# Mutating a minibinder against a PKD domain-containing protein

The target is a PKD domain-containing protein from Luteitalea sp.

Target sequence: MTWISRHSRSVLAVAVAWSALALPAQRAALARAGDGERPELTLKATPLVAFTPAQIRLAVEVKGGQDDYEAFYCADIEWDWGDETRSELRSDCEPYEQGKSEIKRRYMVTHTYRIGGQYRIVFRLKRGDNVVGSATTTVQIRSGLRDLGSPW

Starting minibinder: QVDVRDVLSDEQLRDFVRWILEQNYEELRRNGRMIYYPAVAVRGRRYELRAVLRYEDGRARLIDLSAERLQ

The two are predicted to dock like this:
């Protein structure tokens, strides 16, 4: 029973080396598991200053992050126009599938302001009642020579 | 909720529906459907309206209109 003791010490040294190799694999697995990079929303209004009646074009870009970012997949859209009105658009898509589903990267809309003022415009992506992303911008609307307002 | 007919006369309602559809025509044509929330003031009272809109067969249509008095 004396022959094993010296060779067992060499085997223990190899086992320690395997433990060191396992650490890099664990880091890679953890990095992959935390790999849900969130895209960034930007909102641009054109023009930023206009006279009434002022038609403003709104453009949202969804940049970076994963193409299959689940929170943004098939999200509903809300526009808050800052003039006490808002618009909602519902999305209807195929069920989410990781690695295959793609989020929408651009949103565009126009809105007309008929009363002068400074308006804060908010774009929201929503899942049910939860806001999962938002962007904001401000426009300055000057009263034109004929500021007719809303008839209502 | 408030009955929209208690807020607007029949003539006002027809004109208002036309205005809602005109204001949202391009966005509605692009998306096929939407919900629009206009605000109105009638005799010093403010209401939030909820308009369900649809674009079908080359036409913009109002599907539903409801009202809620703002406090």
């Amino acid at each position: 029973m004396t022959w094993i003791s010296r060779h067992s010490r060499s085997v223990l040294a190899v086992a320690v080396a395997w433990s060191a190799l396992a650490l890099p694999a664990q880091r890679a697995a953890l990095a992959r598991a935390g790999d849900g990079e969130r895209p960034e929303l930007t909102l641009k209004a054109t023009p930023l200053v206009a006279f009434t009646p002022a038609q403003i074009r709104l453009a949202v870009e969804v940049k970076g992050g994963q193409d299959d970012y689940e929170a943004f997949y098939c999200a509903d859209i809300e526009w808050d126009w800052g003039d006490e009105t808002r618009s909602e658009l519902r999305s209807d898509c195929e069920p989410y599938e990781q690695g295959k589903s793609e989020i929408k990267r651009r949103y565009m809309v126009t809105h007309t302001y008929r009363i002068g003022g400074q308006y804060r415009i908010v774009f929201r992506l929503k899942r049910g009642d939860n806001v999962v992303g938002s962007a904001t911008t401000t426009v300055q609307i000057r009263s034109g020579l004929r500021d007719l307002g809303s008839p209502w | 909720q408030v009955d929209v007919r208690d807020v607007l006369s029949d003539e006002q309602l027809r004109d208002f529906v036309r205005w809602i559809l005109e204001q949202n025509y391009e966005e509605l044509r692009r998306n096929g459907r939407m919900i629009y929330y206009p605000a109105v003031a009638v005799r010093g009272r403010r209401y939030e309206l909820r308009a369900v809109l649809r674009y079908e067969d080359g036409r913009a249509r109002l599907i539903d209109l409801s009202a809620e008095r703002l406090q």

Every structure described here, and every gain, loss or neutral effect, is a computational estimate rather than a measurement.

## 1. A39->V

Binder A39, in the first strand, grazes target E84, T85 and W152. The predicted outcome of A39->V is a strong destabilization of the complex. No reliable pose emerges, and such faint original contacts do not explain why.

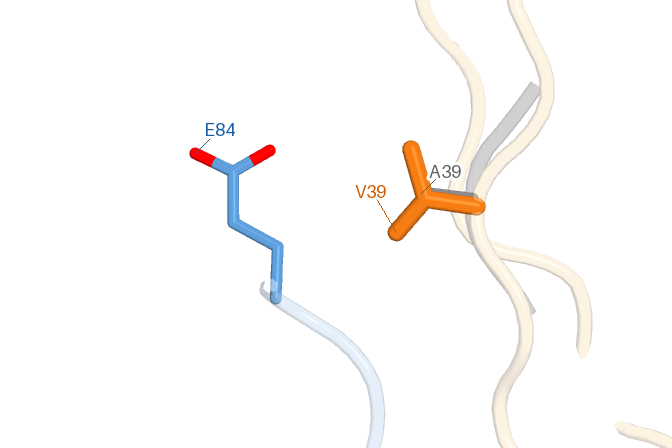
A39->V beside target E84, with the old side chain gray, the new one orange and target residues blue, as in all close-ups. These views use one predicted model apiece and draw its polar contacts as dashes; the text goes by what most predictions agree on, which may be fewer bonds.

## 2. Y37->F

Y37, in the same binder strand, pairs its backbone with target R86, lies against R86 and E88, and hydrogen-bonds to E88. One would expect the Y37->F variant to bind much more weakly than the starting design. It cannot be placed with confidence. Phenylalanine lacks only the hydroxyl, which suggests that the bond to E88 matters.

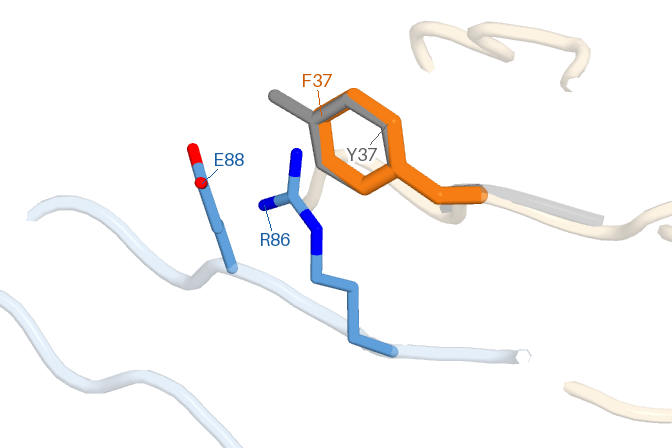
Y37->F with target R86 and E88.

## 3. Y37->H

This mutation replaces the same tyrosine, which spans target R86 and E88, with a smaller, polar ring. Relative to the starting design, Y37->H greatly weakens the predicted association. The pose is again uncertain. Histidine can donate a hydrogen bond, but may be too short to reach E88.

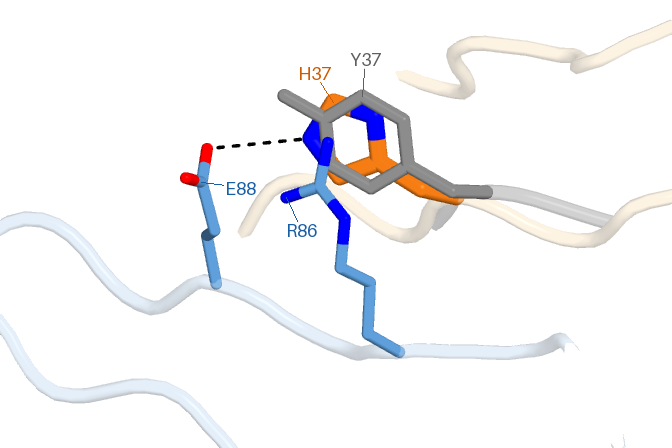
Y37->H with target R86 and E88.

## 4. Y37->A

Alanine removes both the ring lying on target R86 and E88 and the hydroxyl. For Y37->A, the computed call is worse than the starting design. The binder adopts a different pose, in which A37 has no lasting contact, consistent with tyrosine anchoring the original arrangement.

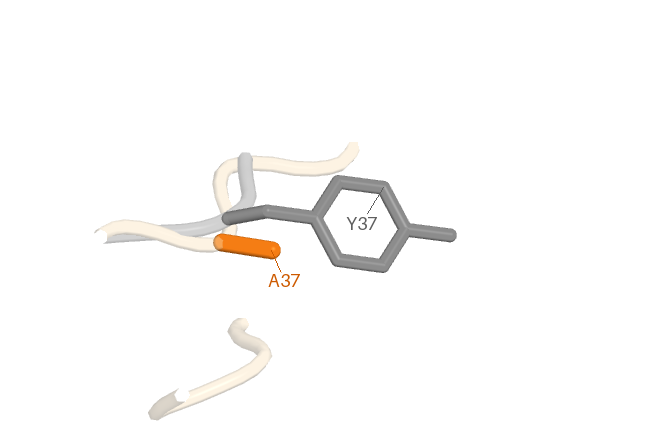
Y37->A, with the old binder laid onto the new pose and no target residue near enough to draw.

## 5. I35->L

Binder I35, also in the first strand, forms a backbone hydrogen bond with target E88. The modelled outcome of I35->L is a far less stable complex, with no dependable pose. Leucine has the same backbone groups, so the cause may be indirect: β-branched isoleucine favors a strand conformation more strongly.

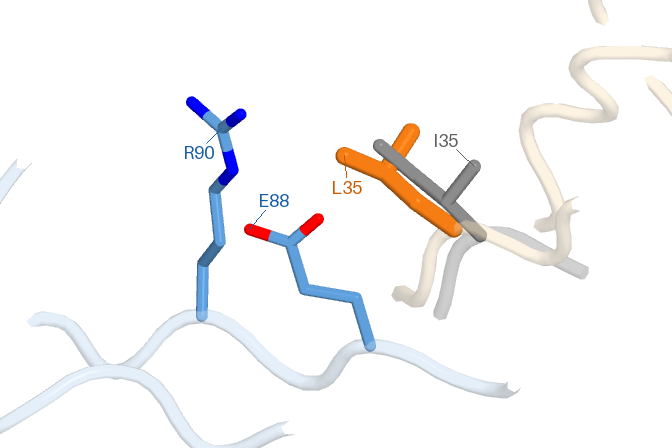
I35->L near target E88 and R90.

## 6. E27->T

E27, in the binder's first helix, rests on target V109. One would expect the E27->T variant to bind more tightly than the starting design. T27 touches L89 as well as V109, and a short, uncharged side chain with a methyl group probably suits this hydrophobic patch better than a carboxylate. The mutation is carried forward.

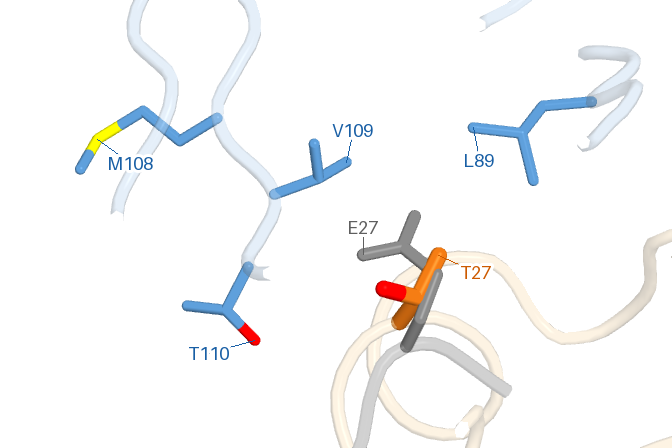
E27->T with target L89, M108, V109 and T110.

## 7. Y37->E

On the T27 background, binder Y37 still packs against target R86 and E88 and bonds to both. Relative to the best design so far, Y37->E sharply weakens the computed association. No convincing pose is found. Glutamate might attract R86, but it gives up the ring and hydroxyl and could repel E88.

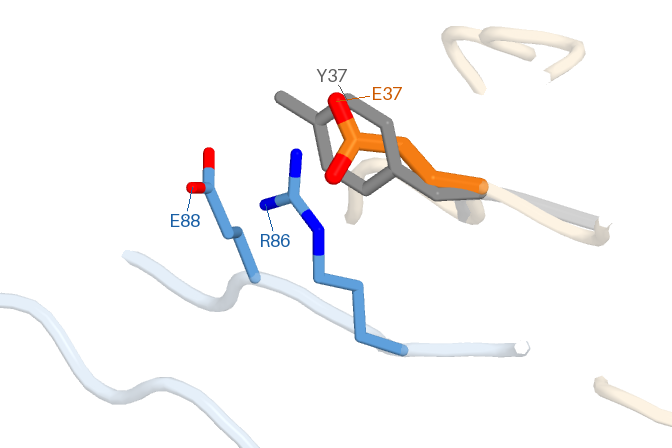
Y37->E, laid onto the earlier design's pose, with target R86 and E88.

## 8. R33->E

Binder R33, in the first strand, only brushes target L89, R90, S91 and D92. The predicted call on R33->E is no real difference. E33 keeps just a glancing contact with L89, so the position seems too peripheral for charge reversal to matter. R33 stays.

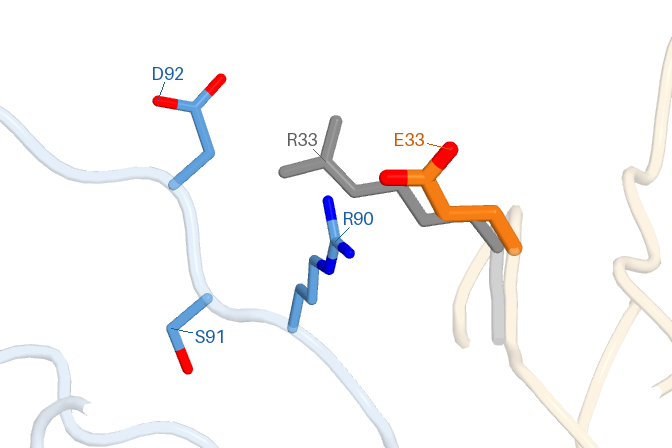
R33->E near target R90, S91 and D92.

## 9. Q23->E

Q23, in the binder's first helix, hydrogen-bonds to target R114. In the model, Q23->E leaves the stability of the complex essentially unchanged. E23 forms a salt bridge with R114, whose benefit may be offset by the cost of shedding water from the charges. Q23 is retained.

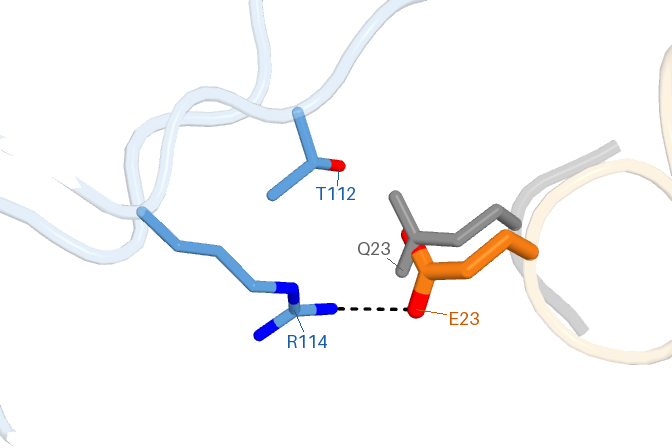
Q23->E with target T112 and R114.

## 10. A41->W

Binder A41, in the first strand, makes marginal contact with target W152. One would expect the A41->W variant to bind far more weakly than the best design so far. It has no trustworthy pose. The contacts offer no explanation, though the large indole may crowd the binder's own fold.

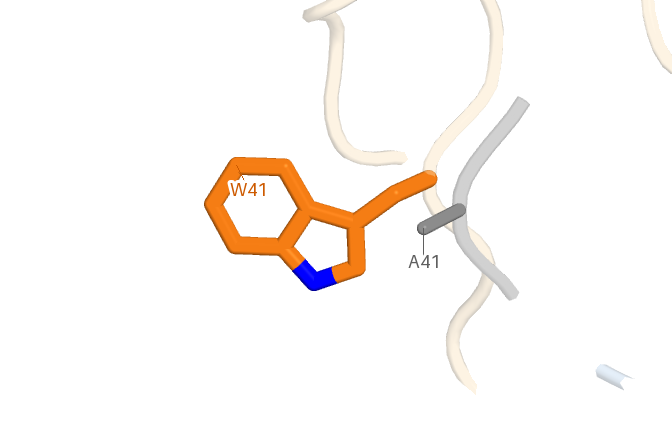
A41->W, laid onto the earlier design's pose, with no target residue near enough to draw.

## 11. I35->Y

This round puts an aromatic residue in place of binder I35, whose backbone pairs with target E88. I35->Y greatly weakens the predicted association, leaving the pose unresolved. Tyrosine suits strands well, so its failure alongside leucine suggests that isoleucine's particular shape matters beyond strand preference.

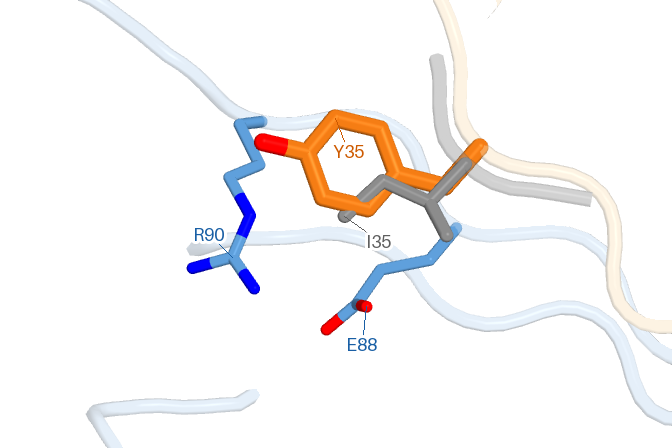
I35->Y near target E88 and R90.

## 12. Y36->F

Y36, in the binder's first strand, packs against target T85. For Y36->F, the computed call is better than the best design so far. F36 keeps that contact and gains none, so the reason is unclear; the hydroxyl may have been partly buried without a partner. F36 is carried forward with T27.

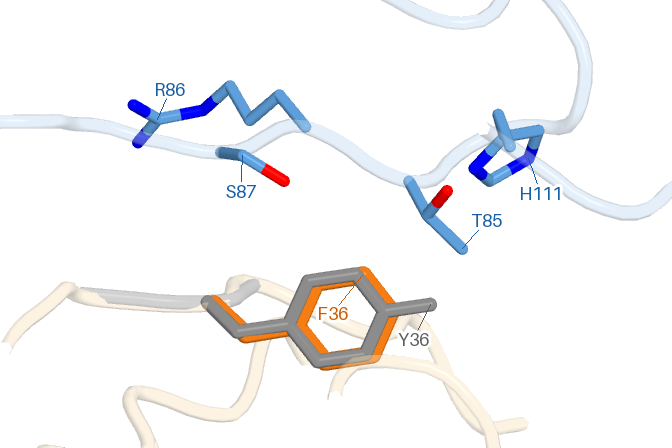
Y36->F with target T85, R86, S87 and H111.

## 13. A39->V

The mutation from round 1 returns on the T27/F36 background, where binder A39 still grazes target E84, T85 and W152. This time A39->V leaves the modelled complex about as stable as before. V39 packs against E84, and the improved interface may now absorb a change that the starting design could not. A39 is kept.

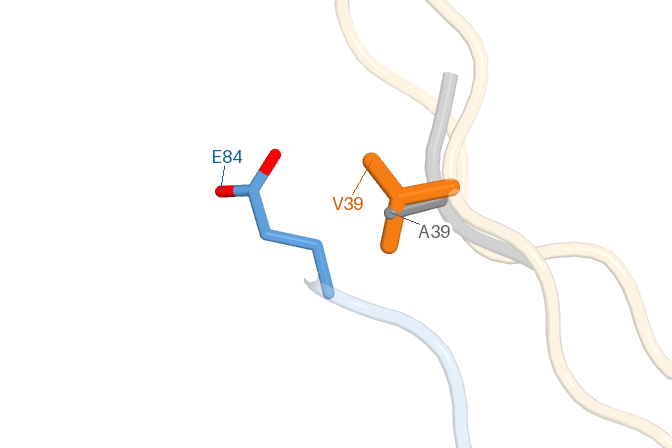
A39->V beside target E84.

## 14. V40->A

Binder V40, in the first strand, lightly touches target W152. One would expect the V40->A variant to bind about as tightly as the best design so far. A40 has no persistent contact, but binder W19 now packs on target R114 and binder Q23 bonds to target H111, perhaps offsetting a small loss. V40 remains.

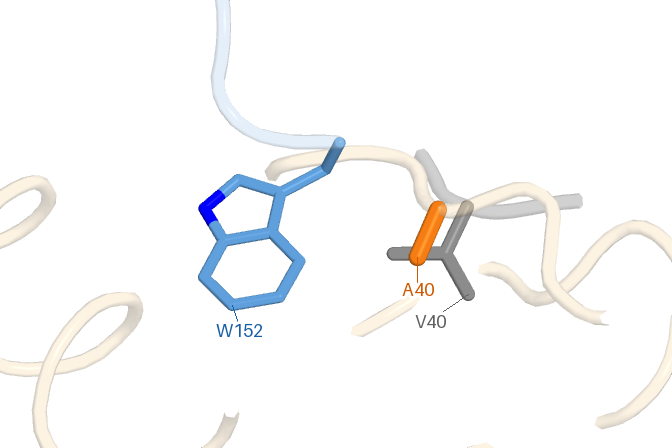
V40->A with target W152.

## 15. P38->A

P38, within the binder's first strand, skims target E84 and T85. Relative to the best design so far, P38->A greatly strengthens the predicted association. A38 itself touches those residues just as lightly, but binder A39 gains a backbone hydrogen bond with target E84, and binder Q23 packs against target H111 and T112.

Proline restricts the backbone and fits poorly in a regular strand. Removing it probably lets the strand pairing extend and the helix settle against the target. A38 is carried forward.

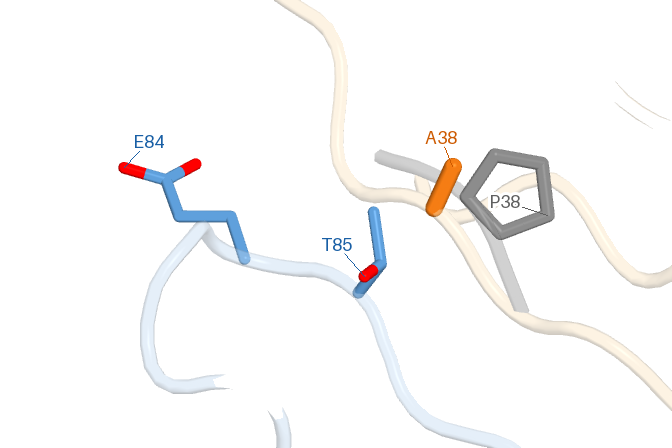
P38->A with target E84 and T85.

## 16. R33->S

In the updated design, binder R33 lies close to the like charge of target R90. The computed call on R33->S is no appreciable difference. S33 merely brushes L89, and any repulsion it relieves is apparently minor, so the mutation is not adopted.

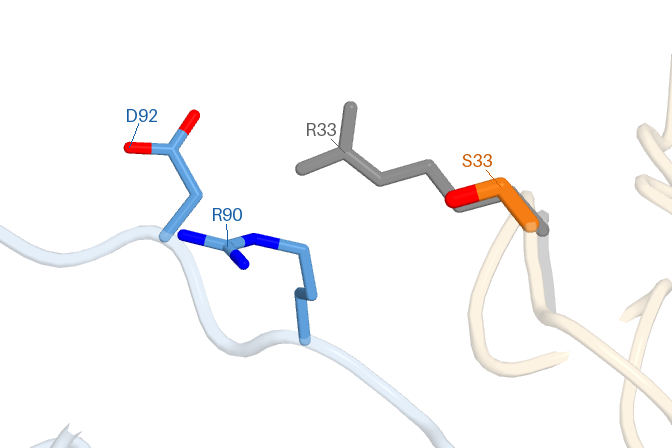
R33->S near target R90 and D92.

## 17. R33->D

Aspartate reverses the charge that binder R33 presents to target R90. The predicted outcome of R33->D is a complex of about the same stability. D33 finds no steady partner, again suggesting that this position contributes little. R33 stays.

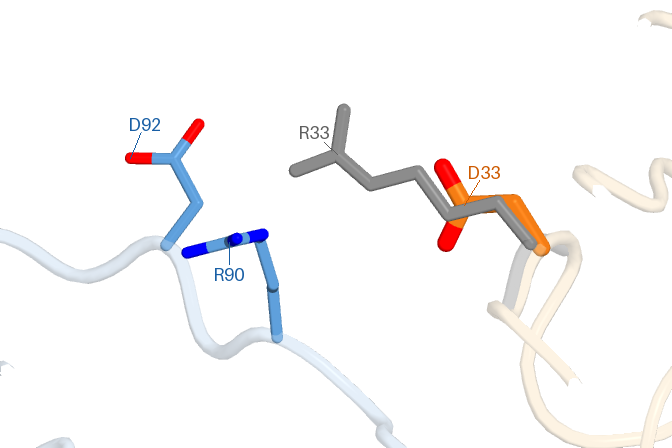
R33->D near target R90 and D92.

## 18. Q23->S

Binder Q23 now packs against target H111 and T112, and hydrogen-bonds to H111 and the T112 backbone. One would expect the Q23->S variant to bind more weakly than the best design so far. S23 keeps the T112 bond and adds a backbone-mediated bond to T110, but loses the packing and the H111 bond.

Elsewhere, binder W19 gains contact with target H111 and R114, and binder T27 bonds to the target T110 backbone, while binder A39 stops packing on target E84. The helix seems to shift around the shorter side chain without fully compensating, and Q23 is kept.

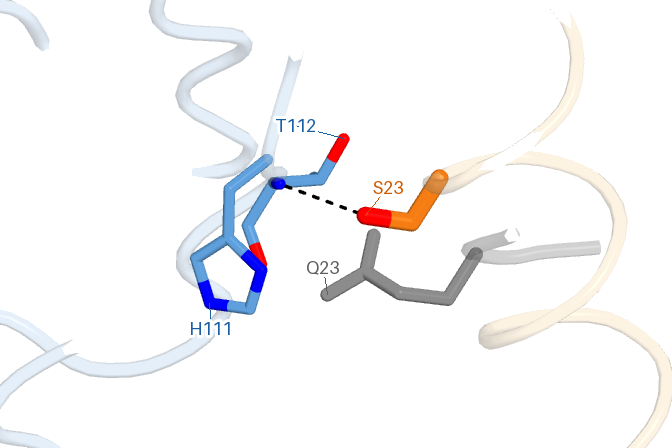
Q23->S with target H111 and T112.

## 19. E22->N

E22, in the binder's first helix, forms a salt bridge with target R114. Relative to the best design so far, E22->N hardly alters the computed association. N22 makes no lasting contact, which suggests that the bridge, perhaps exposed to water, is worth little. E22 is retained.

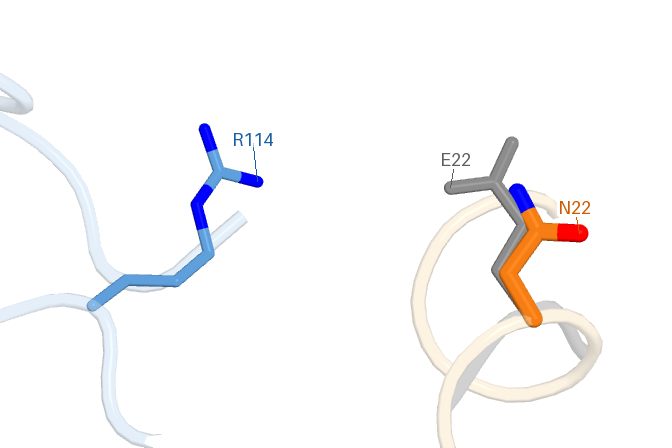
E22->N with target R114.

## What the target favors

The best design overall carries E27->T/Y36->F/P38->A. It is predicted to bind far better than the starting design, through a confidently modelled interface.

Final sequence: QVDVRDVLSDEQLRDFVRWILEQNYETLRRNGRMIFYAAVAVRGRRYELRAVLRYEDGRARLIDLSAERLQ

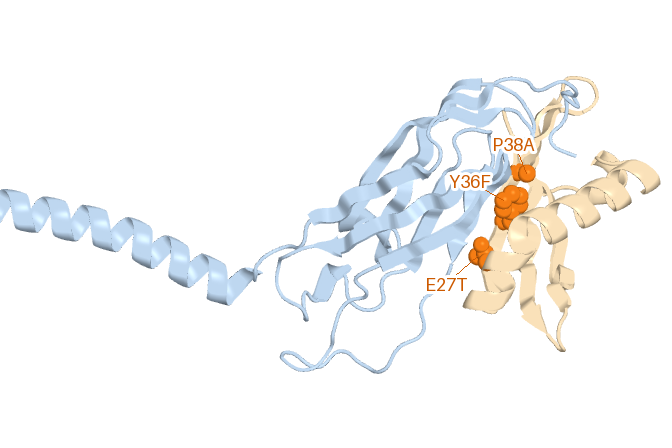
The final complex, with the target pale blue, the binder pale orange and the side chains that differ from the start as orange spheres.

The predictions favor a binder strand whose backbone pairs with the target, joining binder I35, Y37 and A39 to target E88, R86 and E84, respectively. This strand does best with isoleucine at 35, phenylalanine at 36 against target T85, tyrosine at 37 to provide both a ring and a hydroxyl, and alanine rather than proline at 38.

On the binder's helix, they favor a small, uncharged residue at 27 against target V109, and a polar side chain of glutamine's length at 23 to reach target H111 and T112. Binder F16 and W19 pack against target W152, and binder R46 and E48 form salt bridges with target E84 and R86, although none of these binder residues is tested by mutation.

The changes to avoid are replacing binder I35 or Y37, shortening Q23 to serine, and placing tryptophan at 41; valine at 39 is at best neutral. Adjusting charge at binder positions 22, 23 and 33 makes little predicted difference, whereas the largest gain comes with extending the backbone pairing.